Designing a nanobody against the cell shape determination protein CcmA

The target, CcmA from Bacteria division WOR-3 (possibly one domain of the protein): MNKDDKIDSVIGKSTTIHGDVKVNGSIKVDGKVEGNVTSKESALIGKESTVKGNISCRSAVVGGKVQGNINAQDVIEFQSGAEMYGDVVCKGLIVEKGVFFEGNCRMSQETKESNK

The starting nanobody: QVQLVESGGGLVQPGGSLRLSCAASGFTLSDAYSSWVRQAPGEGFEWVSSITRDGLTADGDSAKGRFTTSRDDAKNTLYLQMSNLQPEDTGVYYCATVIFGSGGLSGASWGQGTQVTVSS

Folding the sequences together gives this model.
């Protein structure tokens, strides 16, 4: 995750959003979002949160439940207990023990390196 | 049994080089998406680099221009060639693999890690 990120927005545990959320910085979701989440930086999906929709971001840390696709420019990290239902695109994928992931992963590249 | 064993870490001076190895057993590395991940003292994991099943690589910001990831299929081993090492590269380096089947994630494994220390 980019160490220069700061959290611009927090969706609290008691909040449900029906609709899209766009943040120029990083967002922490601890509640429920039914819609797409777009962040120019990091999307942090808390352990008790649910996102039903697509997530577009630079990097993601997922501790909760996502039903939809995640398109990250760099890395996606799934923490223990996370549930992923959908496809992901990223350059790096970090998966902790105890993650449920039903879907596919396509890892993107900046440049091709020859097999050495 | 699936195992990943990292080696090649050690103490180096700033500007030095190291080659890390990750020997895999119990599965074929070319079937997996593989990554190098590091952890500095008191911090979370940092993605260093990845290599796809077809051998295409992607690097994290801290690794670009200094580290090269490769895979030797005959030896079933991942490598991380590190150059121009600096104190901020100090940490434990892990190899981590994921395998996807037709229904999703079918395997994920981590090695024990190898310590890299960059100090005068």
């Amino acid at each position: 995750m980019n160490k220069d990120d700061k959290i611009d927005s927090v969706i609290g545990k008691s909040t449900t959003i029906h609709g899209d959320v766009k943040v120029n910085g990083s967002i922490k979701v601890d509640g429920k979002v039914e819609g797409n989440v777009t962040s120019k930086e990091s999307a942090l999906i808390g352990k008790e949160s649910t996102v039903k929709g697509n997530i577009s971001c630079r990097s993601a840390v997922v501790g909760g439940k996502v039903q939809g696709n995640i398109n990250a420019q760099d890395v996606i990290e799934f923490q223990s207990g996370a549930e992923m239902y959908g496809d992901v695109v990223c350059k790096g994928l970090i998966v902790e023990k105890g993650v449920f992931f039903e879907g596919n992963c396509r890892m993107s590249q900046e440049t091709k390196e020859s097999n050495k | 049994q699936v195992q990943l064993v990292e080696s090649g870490g050690g103490l180096v001076q700033p500007g030095g080089s190291l080659r890390l190895s990750c020997a895999a057993s119990g599965f074929t590395l070319s079937d997996a998406y593989s990554s190098w991940v590091r952890q500095a003292p008191g911090e979370g994991f940092e993605w260093v680099s990845s290599i796809t099943r077809d051998g295409l690589t992607a690097d994290g910001d801290s690794a670009k221009g200094r580290f090269t990831t490769s895979r030797d299929d005959a030896k079933n081993t991942l490598y991380l060639q590190m150059s121009n090492l600096q104190p901020e590269d100090t940490g434990v380096y892990y190899c981590a693999t994921v395998i996807f089947g037709s229904g999703g994630l079918s395997g994920a494994s981590w090695g024990q890690g190898t310590q890299v220390t960059v100090s005068s």

Both chains are numbered sequentially, without an antibody numbering scheme. All structures and binding effects here were computed rather than measured, and could be mistaken.

The site lay toward the target's C-terminus, along the strands containing L93, I94 and V95 and F101 and C105, continuing past M107 into a short helix at Q109 and E110. Much of it was nonpolar, with charged residues such as K91 around the rim. The starting binder met it with all three CDRs and with framework residues V37, W47 and W110. A script chose the substitutions, making each candidate from the running best.

1. Put simply, G103->T was predicted to make the binder stick far less tightly. This CDR3 glycine had only grazed target F101, E102 and G103, and the candidate could not be placed reliably. Those slight contacts explain little, but the loop may need a backbone conformation that a branched residue resists.

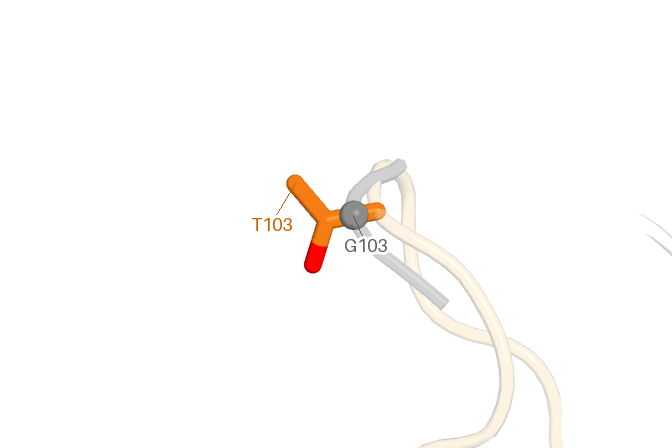
Binder G103->T overlaid on the earlier pose, with the old residue gray and the new orange; target residues, blue in these close-ups, are too distant to appear here. Only one of the repeated predictions is pictured each time, with dashes for its possible hydrogen bonds; the text counts only contacts that most of the models share.

2. The L56->F mutant was expected to bind far less avidly than the running best. In CDR2, the leucine had rested against target Q109 and K112. With phenylalanine, no convincing complex emerged, so perhaps a rigid ring fits poorly beside these long polar side chains.

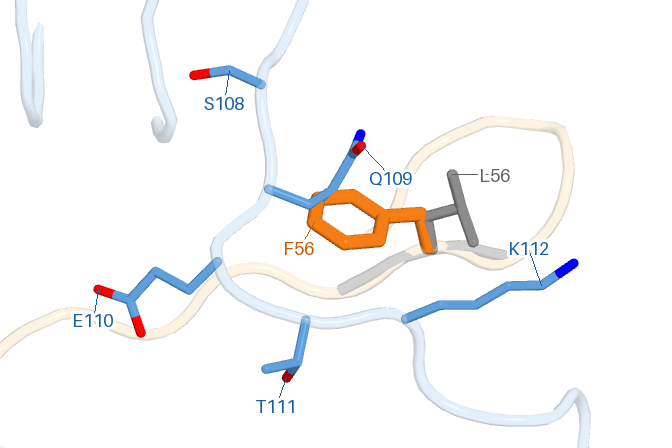
Binder L56->F overlaid on the earlier pose, near target Q109, E110 and K112.

3. The predicted effect of Y33->F/L56->V/F100->Y on affinity was detrimental. In CDR1, F33 kept target M107 and added L93 and C105, but V56 gave up Q109 and K112 for a glancing contact with M107. In CDR3, Y100 lay against target N104 and C105 and hydrogen-bonded to the C105 backbone, abandoning L93 and F101. The pose shifted, bringing binder V98 against those two residues and F45 against target I94. The new contacts apparently did not compensate, though no single substitution can be blamed.

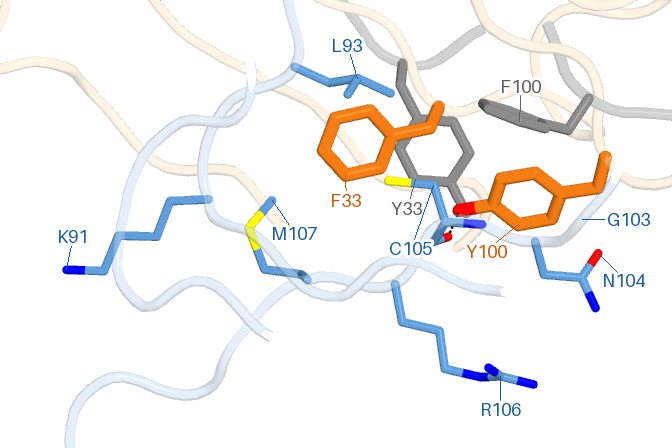
Binder Y33->F/F100->Y near target L93, N104, C105 and M107.

4. When Y33->R was applied, modelled binding weakened greatly. The tyrosine ring had lain against target M107, whereas the arginine left the binder's position uncertain. A charged group is probably a poor partner for this nonpolar patch.

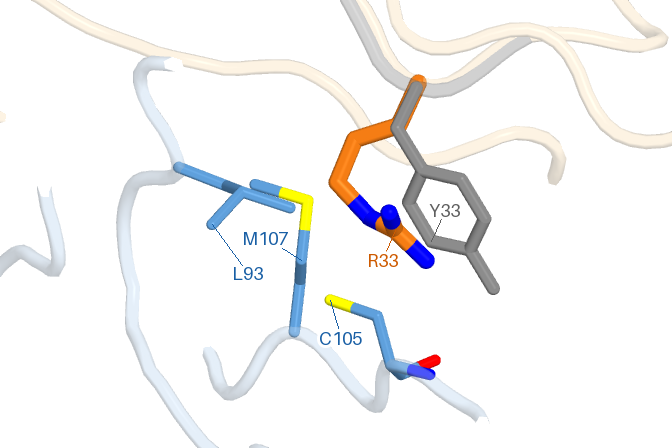
Binder Y33->R overlaid on the earlier pose, beside target L93, C105 and M107.

5. With Y33->N, predicted affinity fell steeply, and the complex could not be modelled with confidence. Asparagine is neutral, but short and polar. Taken with the arginine result, this suggested that target M107 favors a broad nonpolar face at this position.

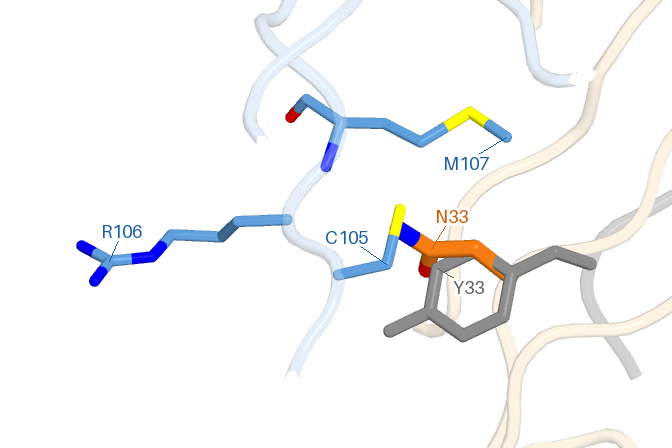
Binder Y33->N near target C105, R106 and M107.

6. In short, S50->W was predicted to loosen binding severely. This CDR2 serine had hydrogen-bonded to the backbone of target K91, and the candidate had no trustworthy placement. Tryptophan both removes the hydroxyl and adds considerable bulk, so crowding was one plausible cause.

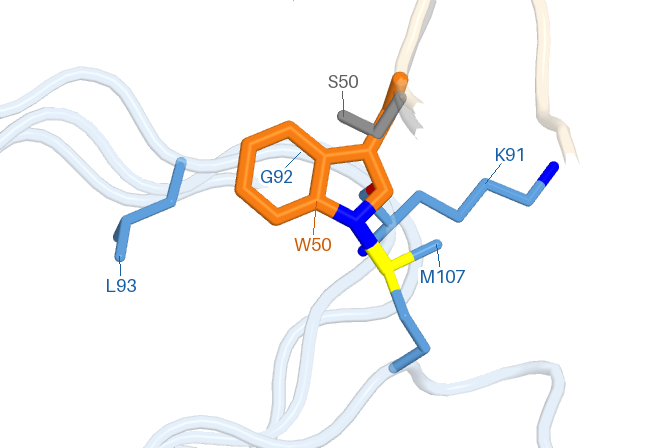
Binder S50->W beside target K91, G92, L93 and M107.

7. The T57->P mutant was expected to bind much less avidly than the running best. The threonine had contacted target E113, and with proline the docking became uncertain. Proline lacks a backbone NH and restricts the chain, which may have distorted CDR2.

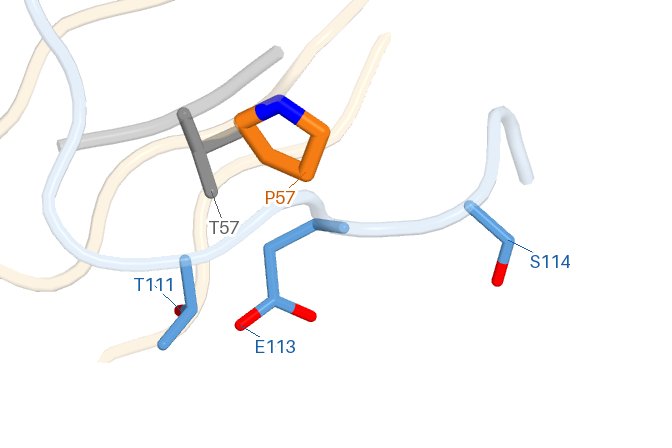
Binder T57->P overlaid on the earlier pose, near target T111, E113 and S114.

8. For T52->L/T57->F/A108->G, the computed effect on affinity was strongly detrimental. Binder T52 had brushed target M107 and Q109, T57 had met E113, and A108 in CDR3 had rested against V95. No reliable complex remained to show whether the bulkier CDR2 or the lost methyl group mattered more.

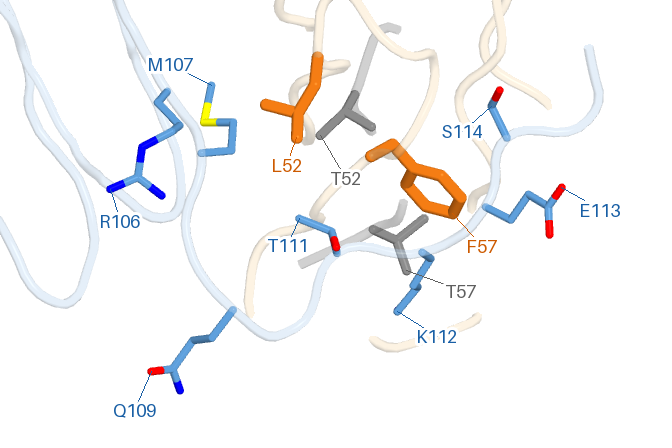
Binder T52->L/T57->F near target M107, Q109 and E113.

9. When V98->W was applied, predicted binding strengthened, and this candidate became the running best. The CDR3 valine had reached only target V95. Tryptophan spread across L93, I94 and V95 and hydrogen-bonded to the V95 backbone, plausibly because its indole offers both a large nonpolar surface and an NH donor. Binder F45 and W110 also gained contact with target E96 and V95, respectively, while S50 lost its hydrogen bond to target K91.

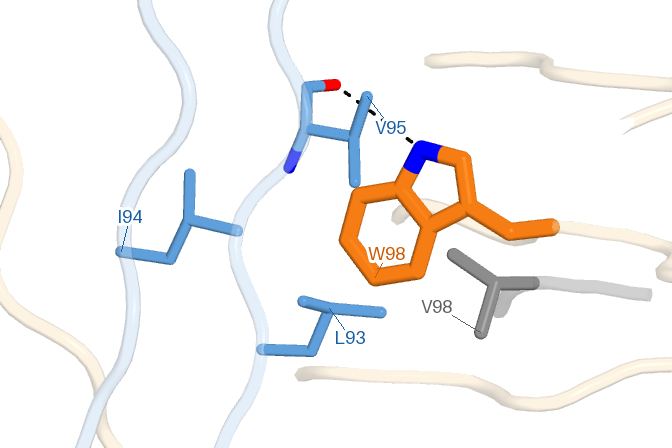
Binder V98->W beside target L93, I94 and V95.

10. With G103->T, now in the W98 background, predicted affinity dropped sharply. The threonine merely grazed target E102, and nearby binder L105 lost both its side-chain contact and its backbone pairing with target F101. This supported the idea that the glycine matters by letting CDR3 lie along the target strand.

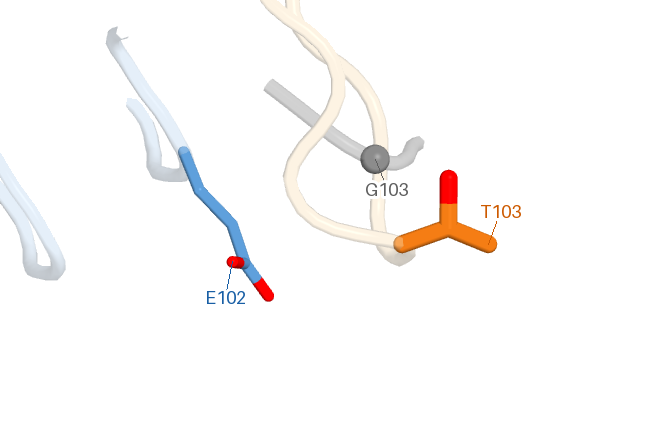
Binder G103->T near target E102.

11. Put simply, Y33->D/F100->H was expected to make the binder hold far less tightly. Binder Y33 had covered target M107, and F100 had nestled among L93, F101 and C105. The candidate gave no dependable pose. Both replacements brought polarity to a hydrophobic surface, a likely cost that could not be divided between them.

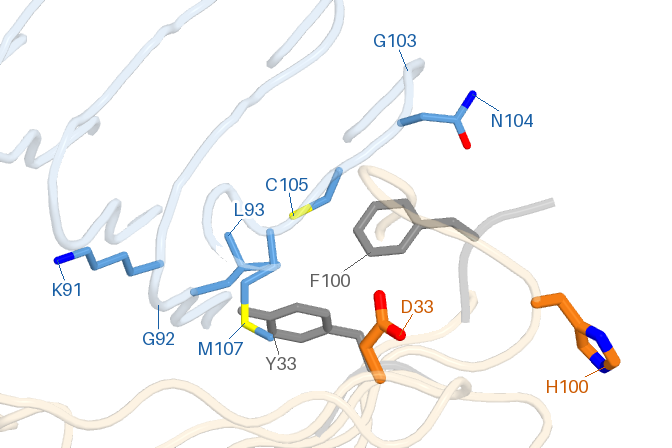
Binder Y33->D/F100->H overlaid on the earlier pose, near target L93, C105 and M107.

12. The S50->K/F100->R mutant was predicted to bind far less avidly than the running best, and its placement was unresolved. Binder S50 had sat loosely beside target K91, G92, L93 and M107, with F100 on the neighboring hydrophobic patch. Long cationic side chains could be costly to bury in either place, and K50 might also repel target K91.

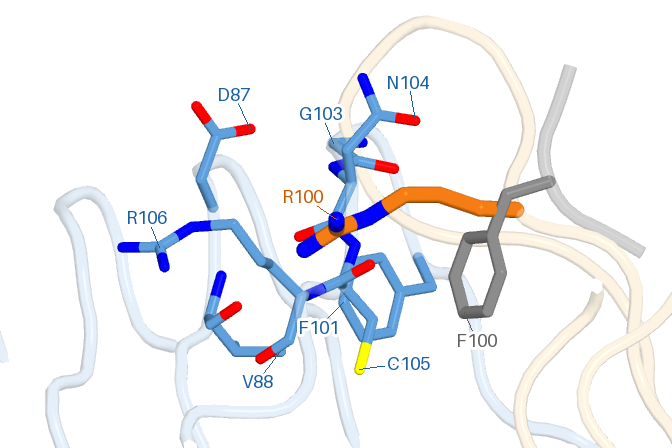
Binder F100->R overlaid on the earlier pose, near target F101, N104 and C105.

13. The expected effect of L56->I/G101->N/A108->N on affinity was beneficial, and all three were carried forward. Binder L56, by then only skimming target E110 and E113, gave way to an isoleucine seated against Q109, which binder A58 also reached. N101 stayed as marginal to target N104 as the glycine had been. Where A108 no longer had a steady partner, N108 hydrogen-bonded to the backbone of target V95 and E96, a role that suits an amide. Positions 56 and 108 offered the visible explanations, but neither was tested separately here.

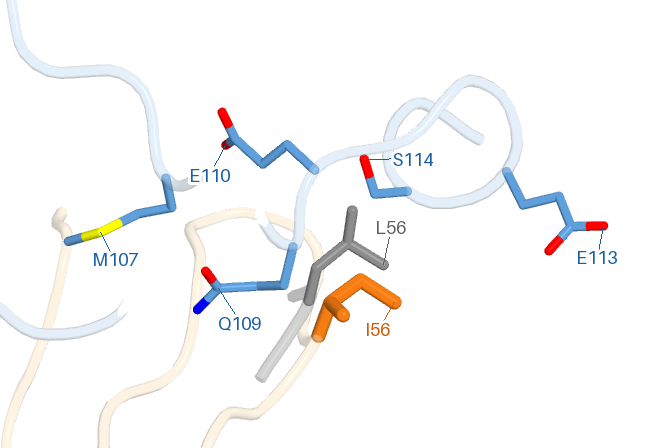
Binder L56->I near target M107, Q109, E110 and E113.

14. When D54->E/N101->E/G103->S was applied, predicted binding stayed about the same, and the running best was retained. In CDR2, E54 escaped the aspartate's like-charge encounter with target E110, while E101 and S103 kept only the faint contacts of their predecessors. Binder A58 gained target K91, but Y33 and T52 lost their contacts with E110, including a tyrosine hydrogen bond. Gains and losses may have cancelled. Serine's tolerance here suggested that binder position 103 requires smallness rather than glycine itself.

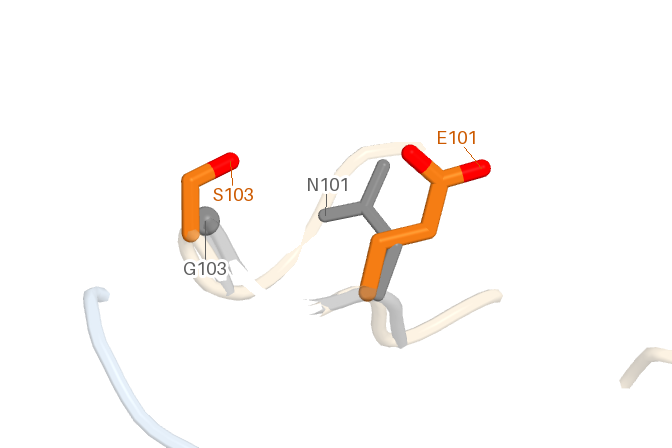
Binder N101->E/G103->S, with no target residue near enough to be drawn.

15. With D54->S/W98->D, computed affinity fell greatly, and no credible pose was found. Serine removed a negative charge near target E110, which ought to be favorable electrostatically. The likelier problem was exchanging the indole that covered target L93, I94 and V95 for a small carboxylate, though the pair was not separated.

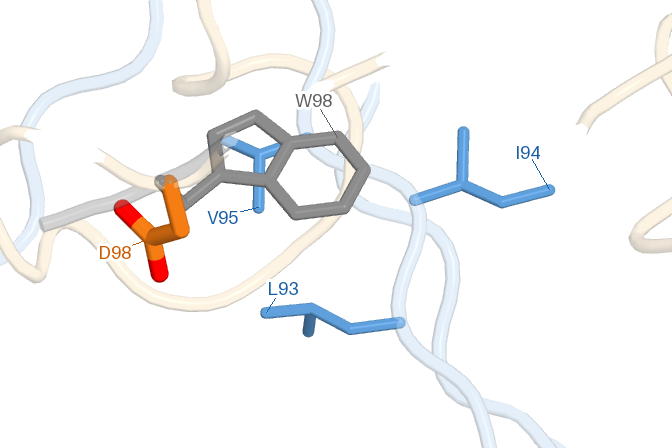
Binder W98->D overlaid on the earlier pose, beside target L93, I94 and V95.

16. Simply stated, Y33->Q/F100->L/N108->P was predicted to make the binder stick much less tightly, with its position left in doubt. Binder Y33 had lain against target C105, M107 and E110, hydrogen-bonding to E110 and the C105 backbone, while F100 had contacted L93, F101, N104 and C105. Both rings were now gone, and proline could not supply N108's hydrogen bonds to the target backbone. Any of these changes could have contributed.

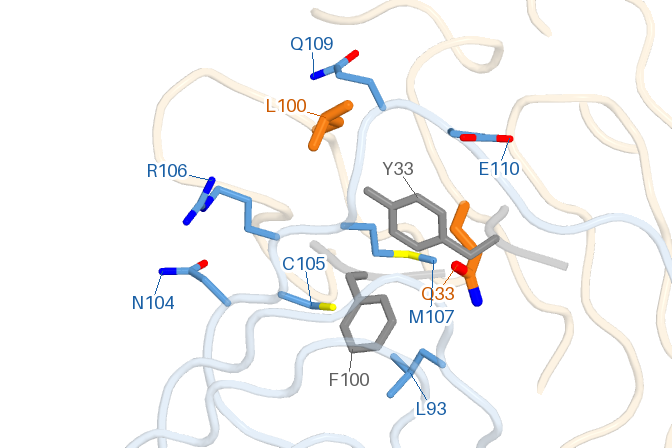
Binder Y33->Q/F100->L near target L93, C105, M107 and E110.

17. The G104->D mutant was expected to bind far less avidly than the running best. This CDR3 glycine had skirted target F101, E102 and G103, while the aspartate only grazed F101. Farther off, binder Y33 lost target E110, and T52 lost Q109. Altered loop geometry or repulsion from target E102 might have unsettled the binder, but the local contacts did not establish a cause.

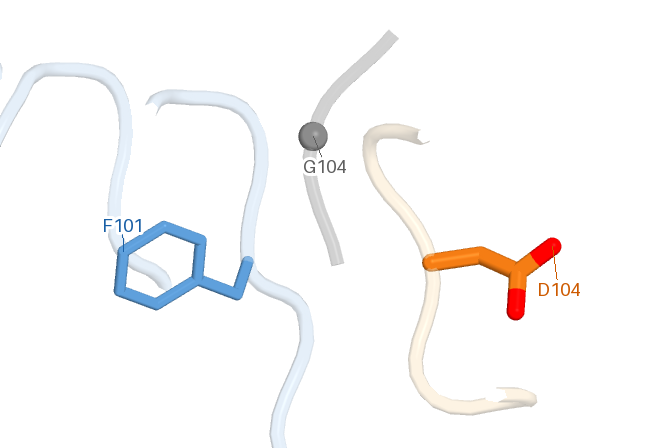
Binder G104->D beside target F101, with the previous binder overlaid on the new pose.

18. The predicted effect of Y33->F/S50->G on affinity was beneficial, making this the running best. F33 preserved the contacts with target C105, M107 and E110 without the tyrosine's hydrogen bonds, suggesting that the ring was what counted. G50 had no steady target contact, but binder A58 now lay against target K91, and the D59 backbone hydrogen-bonded to that lysine. Binder N108 lost its bond to target V95. Removing the serine side chain may have let CDR2 settle closer, although the credit belongs to the pair.

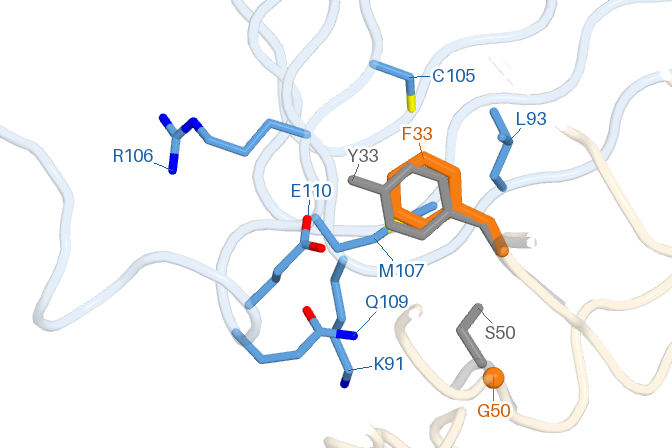
Binder Y33->F/S50->G near target K91, L93, C105 and M107.

19. When W98->I/N108->D was applied, modelled binding weakened greatly. I98 retained target L93 and V95 but lost I94 and the backbone hydrogen bond. D108 lost the bond to the target E96 backbone, consistent with a carboxylate's inability to donate one. Binder S35 also lost its hydrogen bond to the target L93 backbone, and W110 its packing against V95 and E96. Hydrophobic contact alone seemed insufficient along this strand.

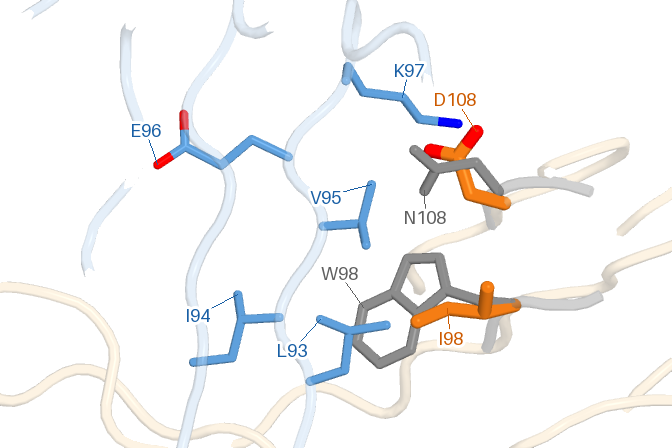
Binder W98->I/N108->D beside target L93, I94, V95 and E96.

The best design overall was candidate 18, carrying Y33->F/S50->G/L56->I/V98->W/G101->N/A108->N. It was predicted to bind far better than the starting nanobody, with a confidently modelled interface.

Its sequence: QVQLVESGGGLVQPGGSLRLSCAASGFTLSDAFSSWVRQAPGEGFEWVSGITRDGITADGDSAKGRFTTSRDDAKNTLYLQMSNLQPEDTGVYYCATWIFNSGGLSGNSWGQGTQVTVSS

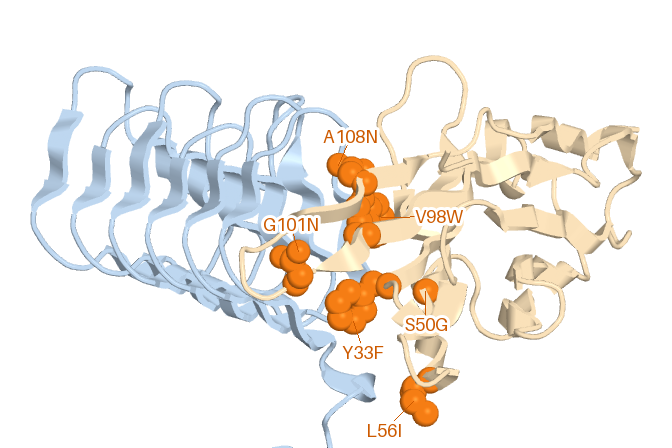
The final complex, with the target pale blue, the binder pale orange and side chains that differ from the start as orange spheres.

For this target, the predictions favor aromatic cover over the nonpolar strands, together with hydrogen bonds to their backbone. Tryptophan at binder position 98 supplied both along target L93 to V95 and was the only gain traced to a single substitution. The best design also placed F100 against target L93, F101 and C105, and F33 against C105 and M107. Binder N108 bonded to the target E96 backbone and L105 paired with target F101, while framework V37, W47 and W110 gathered around target I94, a contribution that was never varied.

Around that core, the predictions favor a small residue at binder position 50, an aliphatic one such as isoleucine at 56 facing target Q109, and small residues, preferably glycine, at 103 and 104. Binder positions 54 and 101 appeared more forgiving. The models argue against charged or strongly polar replacements for the rings at 33, 98 and 100, bulk at 50, phenylalanine at 56, proline at 57, threonine at 103 and aspartate at 104.